The target is a GIY-YIG nuclease family protein from a Nitrososphaeria archaeon.

Target sequence: MKGVYLLFLKVSRDIKIRVGSLGLINFPAGVYVYVGSAQNAVEARIRRHLKKRKTLRWHIDYLTSSNNVEPLYAVILPLSKNYECRIAKLLQENDLISINNFGSSDCRCRSHLYNIRSPRRLIAKIRRTLNLNKPIKYMKIRSKVT

Starting minibinder sequence: MEELAKYFVEKFMNAKSKEEIREVAKELDKVLEELGSDELFFQVMYELTKKGYDYQKVEKQIDALQ

Backbone model:
């Protein structure tokens, strides 16, 4: 399966994490959305993000490996990879607080990681703005308290 | 939360018209506002997806309330 995905994360307290070449980054407590994509095995890519012990390859790996960061929700959008940047740009244009340069090396947008208030309202906004008529896939996030 | 999610899943699956779906969506939306959290929404949508339900009809009604 391929697609663009949204990974929602909770940062339980204000923390400071070294994120590869970005250096030491402050993450205020709150809820975040990460925009990513995969050409193959998108669910496996998302489940890799959920692991605490892994080779640190992408910016997101440094964040999800932290004990103060917990995955909350994940959805897969039925959109091609080039929509990854479009969605990140949409988030940028909605004046959300970003973690600058996070995951954005292939794109002119400011970031692929944004602090947000409501995952469900964000999804609704994305569906409306893109006129998305196809169903999105809601993934089970194991170990999350419900 | 799991009990509450099961309640809404069953109500959506038993709804026989667009109007009934909308009424369940209104009830869910009210509960979501009271909880101040999206956890119930995601649990309900995941369960509907897993059961092969046409949850897009549910999404449409919930989006309309936003």

All structures and outcomes here were computed, so statements about binding are predictions and not measurements.

## Design 1: positions 56 and 66

The changes p.Gln56Arg and p.Gln66Asp together scored below the starting binder, which remained the working design. Binder Gln56 had hydrogen-bonded to the backbone of target Asn133 and lain against Pro135, whereas arginine found no lasting partner. At the binder's C-terminus, Gln66 had hydrogen-bonded to target Arg121, which the shorter aspartate only grazed. Either loss could have been responsible.

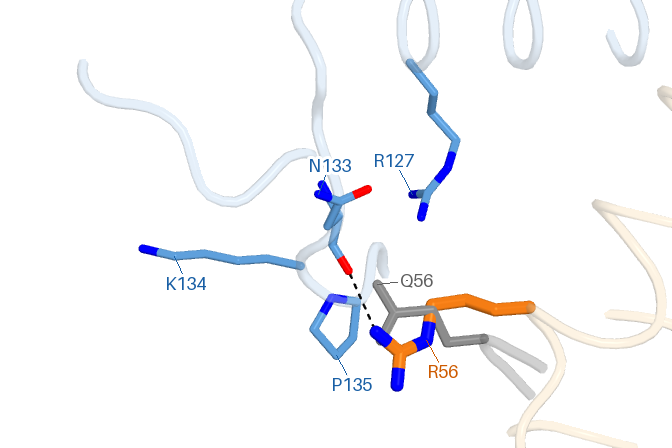
The p.Gln56Arg change near target Arg127, Asn133, Lys134 and Pro135, with the old side chain gray, the new one orange and target residues blue. These views use one predicted model apiece and draw its polar contacts as dashes; the text counts only contacts that most of the models share.

## Design 2: position 55

The change p.Tyr55Leu, in helix 4, was predicted to boost binding and entered the working design. Leucine kept tyrosine's contact with target Tyr138 but gave up Pro135 and a hydrogen bond to the Ile136 backbone. Binder Glu59 took over both, while letting go of Tyr138. The smaller side chain may have let its neighbors settle more favorably.

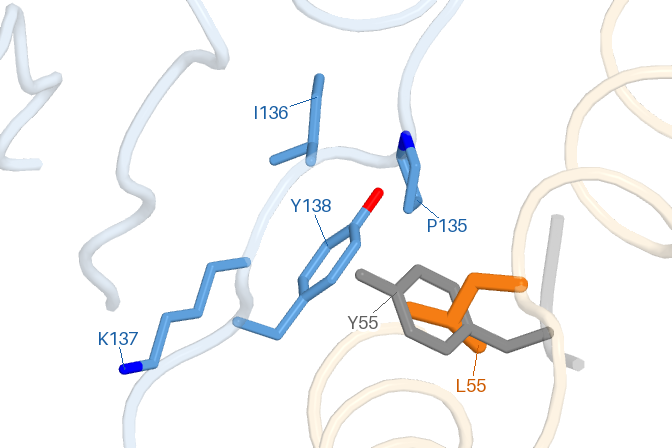
The p.Tyr55Leu change beside target Pro135, Ile136 and Tyr138.

## Design 3: positions 62 and 63

With p.Ile62Gln and p.Asp63Trp, computed binding went down, and the pair was dropped. Binder position 62 was marginal to the interface with either residue. Tryptophan rested against target Arg127 and Arg128, as Asp63 had, but could not form its salt bridge to Arg127. Its bulk apparently brought too little in return, although the changes were not separated.

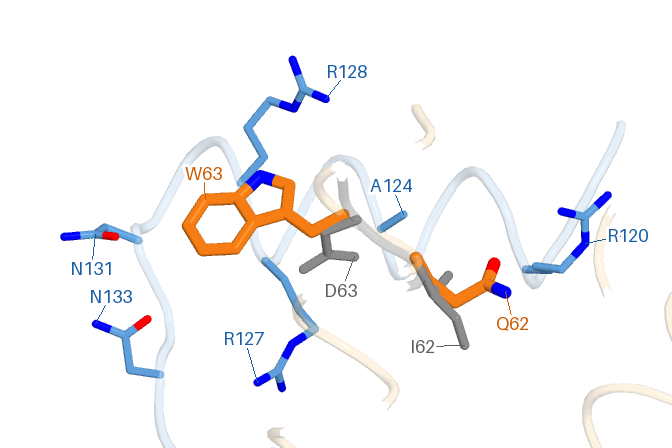
The p.Ile62Gln and p.Asp63Trp changes near target Arg120, Arg127 and Arg128.

## Design 4: positions 63 and 66

The combination of p.Asp63Phe and p.Gln66Tyr came out ahead in the prediction and was carried forward. Phenylalanine also sacrificed the salt bridge, but reached Ile123 and Ala124 on the target helix alongside Arg127. Tyr66 exchanged a contact with target Arg128 for Arg120, Arg121 and Ala124, hydrogen-bonding to Arg120. Aromatic rings can cover both nonpolar side chains and the flat faces of arginines, which plausibly explained the joint gain.

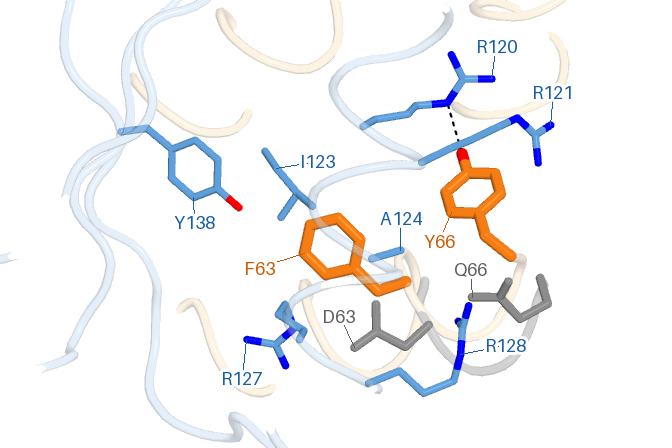
The p.Asp63Phe and p.Gln66Tyr changes along target Arg120, Arg121, Ile123, Ala124 and Arg127.

## Design 5: positions 39 and 42

Introducing p.Glu39Asn and p.Phe42Tyr in helix 3 was predicted to diminish binding, so neither was kept. Asn39 lacked the hydrogen bond from the binder backbone to target Tyr73. Phe42 had occupied a hydrophobic patch of target Phe8, Tyr73, Val75, Pro119, Ile123 and Tyr138, of which tyrosine retained only Tyr73 and Tyr138. A hydroxyl probably suited this nonpolar site poorly.

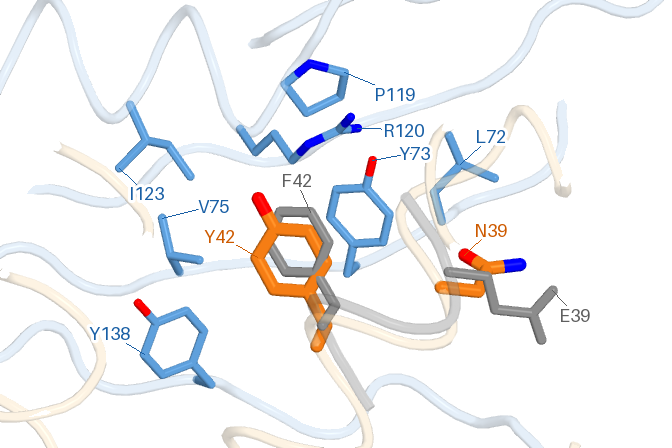
The p.Glu39Asn and p.Phe42Tyr changes near target Tyr73, Val75, Pro119, Ile123 and Tyr138.

## Design 6: positions 18 and 29

The helix 2 changes p.Lys18Glu and p.Asp29Asn scored about level with the working design, which stayed as it was. Binder position 18 had no consistent partner before or after. Asn29 replaced the salt bridge to target Arg120 with a hydrogen bond, suggesting that a neutral polar group could serve here.

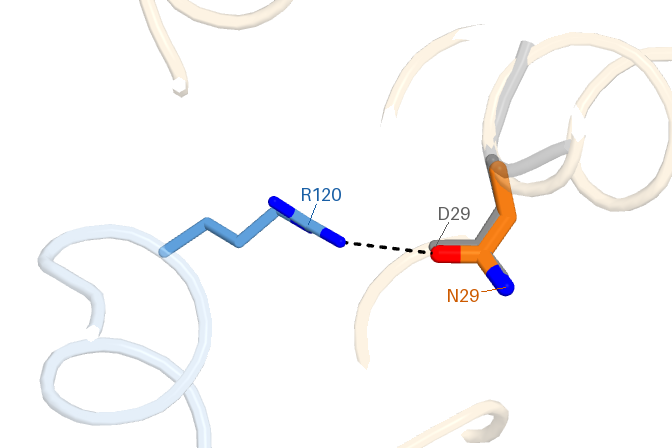
The p.Asp29Asn change beside target Arg120.

## Design 7: position 33

The change p.Glu33Asp was predicted to be tolerated, without advantage, and was not adopted. The shorter acid still formed salt bridges with target Arg120 and Arg121, so side-chain length seemed to matter little. Binder Glu59 lost its salt bridge to target Arg127 at no evident cost.

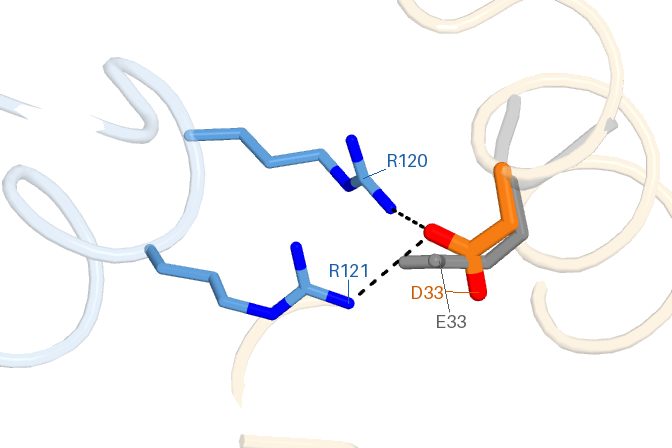
The p.Glu33Asp change facing target Arg120 and Arg121.

## Design 8: positions 37 and 38

Computed binding fell sharply with p.Ser37Ile and p.Asp38Met, in the loop before helix 3, and both were discarded. Binder Ser37 had merely brushed target Tyr73, and isoleucine held no contact. Asp38 had gripped target Arg120 through a salt bridge and a hydrogen bond to its backbone. Methionine could reproduce neither and lay against Val31, Leu72 and Pro119 instead. The backbone of binder Glu39 also lost its bond to target Tyr73.

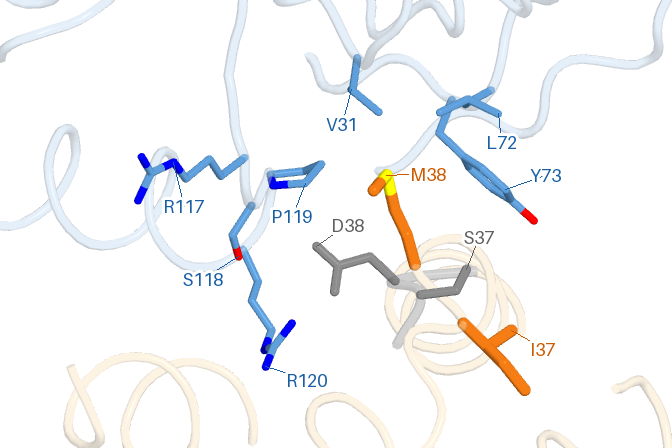
The p.Ser37Ile and p.Asp38Met changes near target Val31, Leu72, Tyr73, Pro119 and Arg120.

## Design 9: positions 37 and 38

The pair p.Ser37Val and p.Asp38Tyr scored far below the working design and was set aside. Val37 stayed clear of the target, while Tyr38 abandoned target Arg120 for Val31, Leu72 and Pro119. As with methionine, binder Tyr46 slipped off target Tyr138 and Met139, suggesting that disturbing this loop unsettled helix 3 as well.

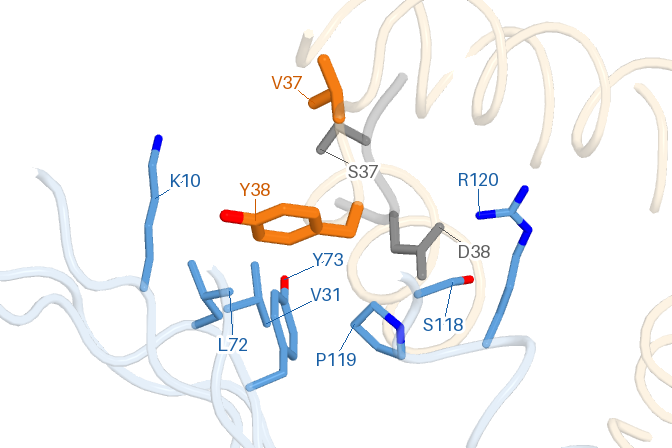
The p.Ser37Val and p.Asp38Tyr changes near target Val31, Leu72, Pro119 and Arg120.

## Design 10: position 59

The charge reversal p.Glu59Arg was predicted to be damaging and was not retained. Binder Glu59 had formed a salt bridge with target Arg127 and hydrogen bonds with Tyr138 and the Ile136 backbone. Arginine lost these and placed a positive charge close to Arg127, so repulsion probably added to the cost.

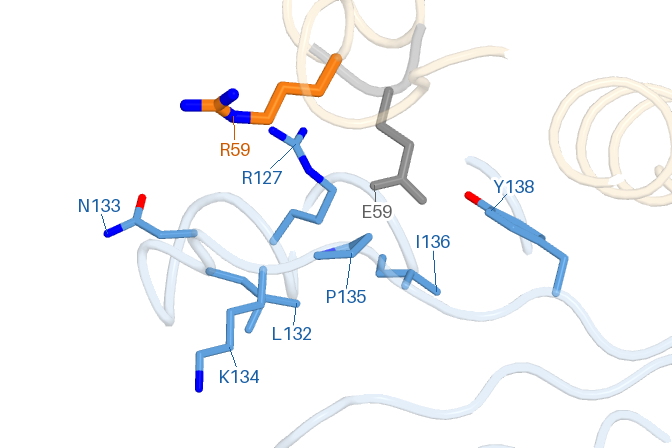
The p.Glu59Arg change among target Arg127, Pro135, Ile136 and Tyr138.

## Design 11: positions 29 and 46

Together, p.Asp29His and p.Tyr46Leu came out behind in the prediction, leaving the working design unchanged. Unlike aspartate or asparagine, His29 failed to engage target Arg120. Leu46 met the same target residues as tyrosine, namely Tyr138, Met139 and Lys140, though presumably with less surface. Either change could have contributed.

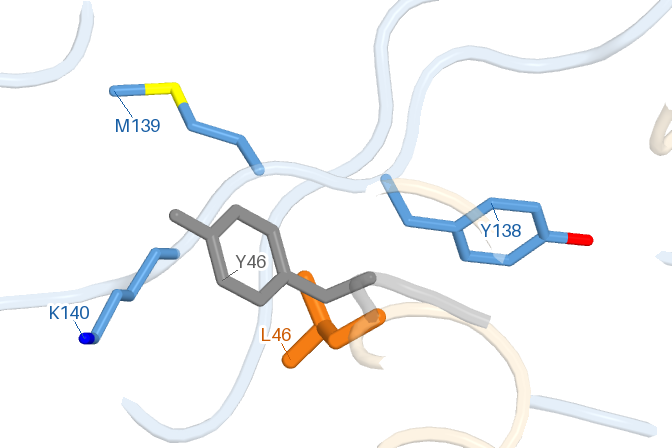
The p.Tyr46Leu change against target Tyr138, Met139 and Lys140.

## Design 12: positions 39 and 41

With p.Glu39Asp and p.Phe41Tyr, computed binding went up, and both joined the working design. Asp39 preserved the backbone hydrogen bond to target Tyr73, added another to that residue and formed a salt bridge with Arg142. Tyr41 stayed against target Arg120 and Tyr138 and gained a hydrogen bond to the latter. Each change added polar pairing while preserving existing contacts, so the credit could not be divided.

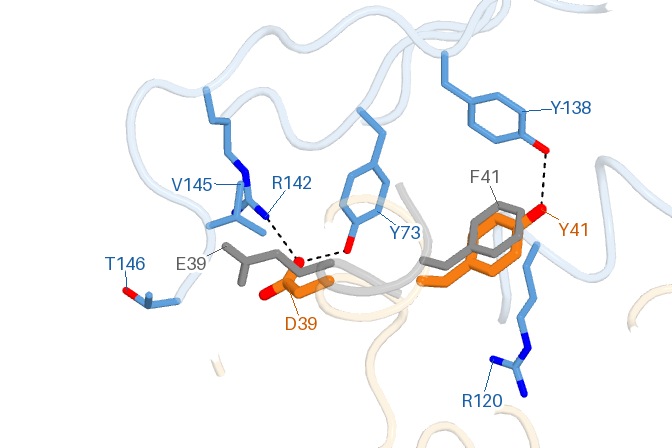
The p.Glu39Asp and p.Phe41Tyr changes near target Tyr73, Arg120, Tyr138 and Arg142.

## Design 13: position 38

On its own, p.Asp38Trp was predicted to diminish binding severely, and aspartate was kept. The indole left target Arg120 for Phe8, Lys10, Val31 and Leu72, while binder Asp39 lost its bonds to target Tyr73 and Arg142. Since Ser37 was untouched, replacing Asp38 was enough for a large loss, and was probably the main problem in designs 8 and 9.

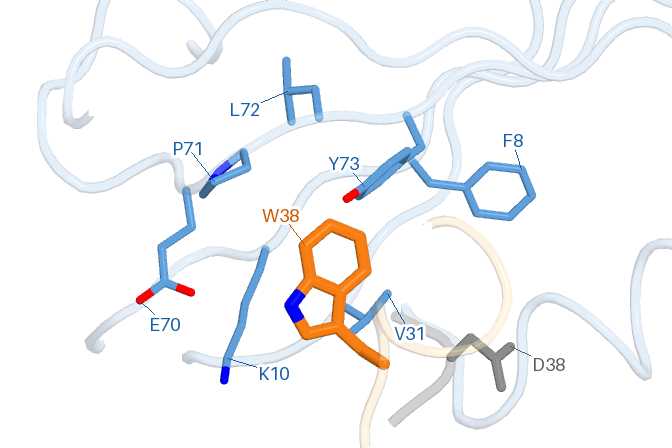
The p.Asp38Trp change near target Phe8, Lys10, Val31 and Leu72.

## Design 14: positions 46 and 66

The changes p.Tyr46Gln and p.Tyr66Met came out far behind in the prediction and were rejected. Gln46 still touched target Tyr138, Met139 and Lys140. Met66 remained against target Arg120 and Arg121 but lacked the hydrogen bond to Arg120. That bond alone hardly explained so large a drop, and the loss of the broad aromatic faces may have mattered too.

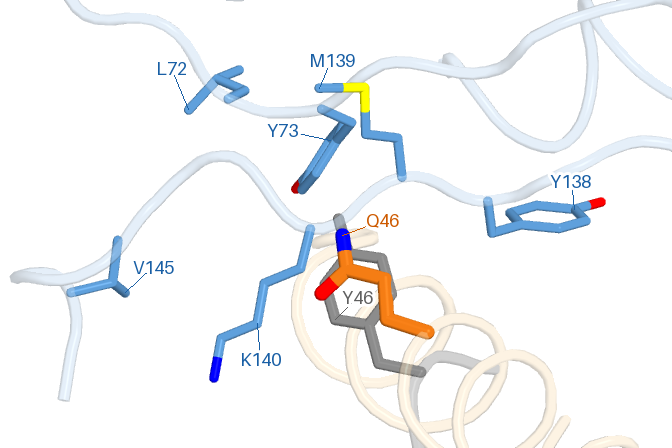
The p.Tyr46Gln change beside target Tyr138, Met139 and Lys140.

## Design 15: positions 63 and 66

Combining p.Phe63Ala with p.Tyr66Gln lowered computed binding greatly, so both rings stayed. Ala63 kept target Ala124 and made a backbone hydrogen bond to Arg128, but no longer reached Ile123 or Arg127. Gln66 bonded to target Arg121 and lost Arg120. The result supported the idea that these rings jointly covered the target helix.

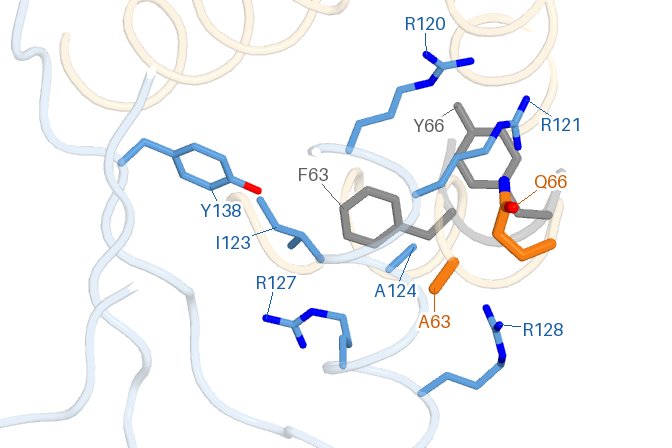
The p.Phe63Ala and p.Tyr66Gln changes along target Arg120, Arg121, Ile123, Ala124 and Arg127.

## Design 16: position 46

The single change p.Tyr46Met scored below the working design and was not kept. Methionine retained target Tyr138, Met139 and Lys140, although binder Phe42 lost touch with target Ile123. As with leucine and glutamine, the partners of position 46 did not explain the decline. A flat, rigid ring may simply have fitted this strand better.

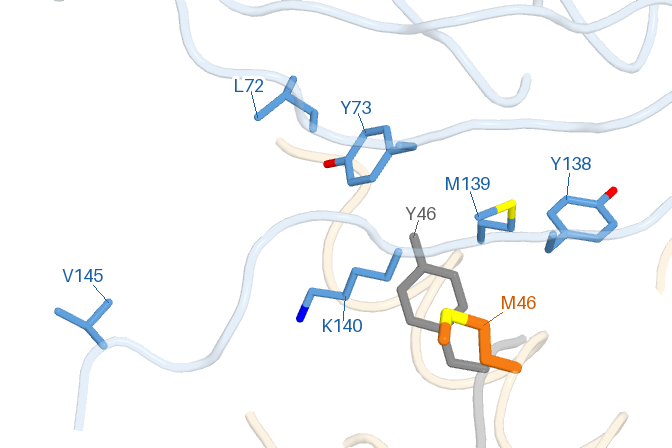
The p.Tyr46Met change against target Tyr138, Met139 and Lys140.

## What the predictions favored

Design 12 was the best overall, carrying p.Glu39Asp, p.Phe41Tyr, p.Tyr55Leu, p.Asp63Phe and p.Gln66Tyr. It scored far above the starting binder, and its interface was modelled with confidence.

Final sequence: MEELAKYFVEKFMNAKSKEEIREVAKELDKVLEELGSDDLYFQVMYELTKKGYDLQKVEKQIFALY

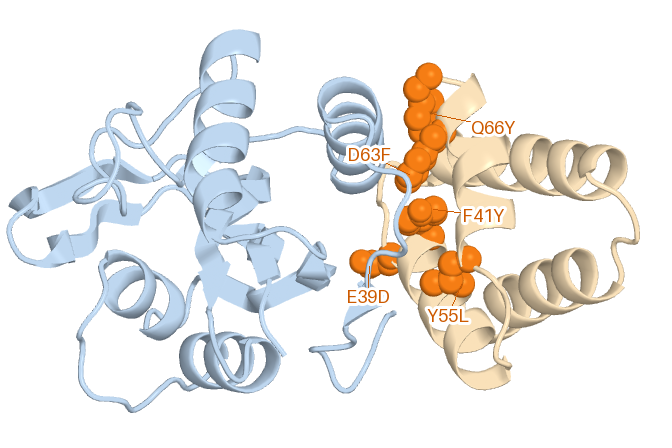
The final complex, with the target pale blue, the binder pale orange and side chains that differ from the start as orange spheres.

The predictions favored acidic binder residues facing the target's arginines. Asp38, bonded to both the side chain and backbone of target Arg120, appeared especially important. Binder Asp39 paired with target Tyr73 and Arg142, and Glu59 with Arg127 and Tyr138. Position 33 accepted either acid, and position 29 accepted aspartate or asparagine.

Around target Tyr138, the preferred binder residues were Phe42 in the hydrophobic patch, Tyr41 offering a hydrogen bond, Tyr46 along the strand and a compact Leu55. Binder Phe63 and Tyr66 were favored as a pair over the target helix from Arg120 to Arg127.

The predictions argued against bulky uncharged residues at binder position 38, a positive charge at 59 and non-aromatic replacements at 46. On evidence from paired changes only, they also discouraged tyrosine at 42, arginine at 56, tryptophan at 63 and removal of the rings at 63 and 66.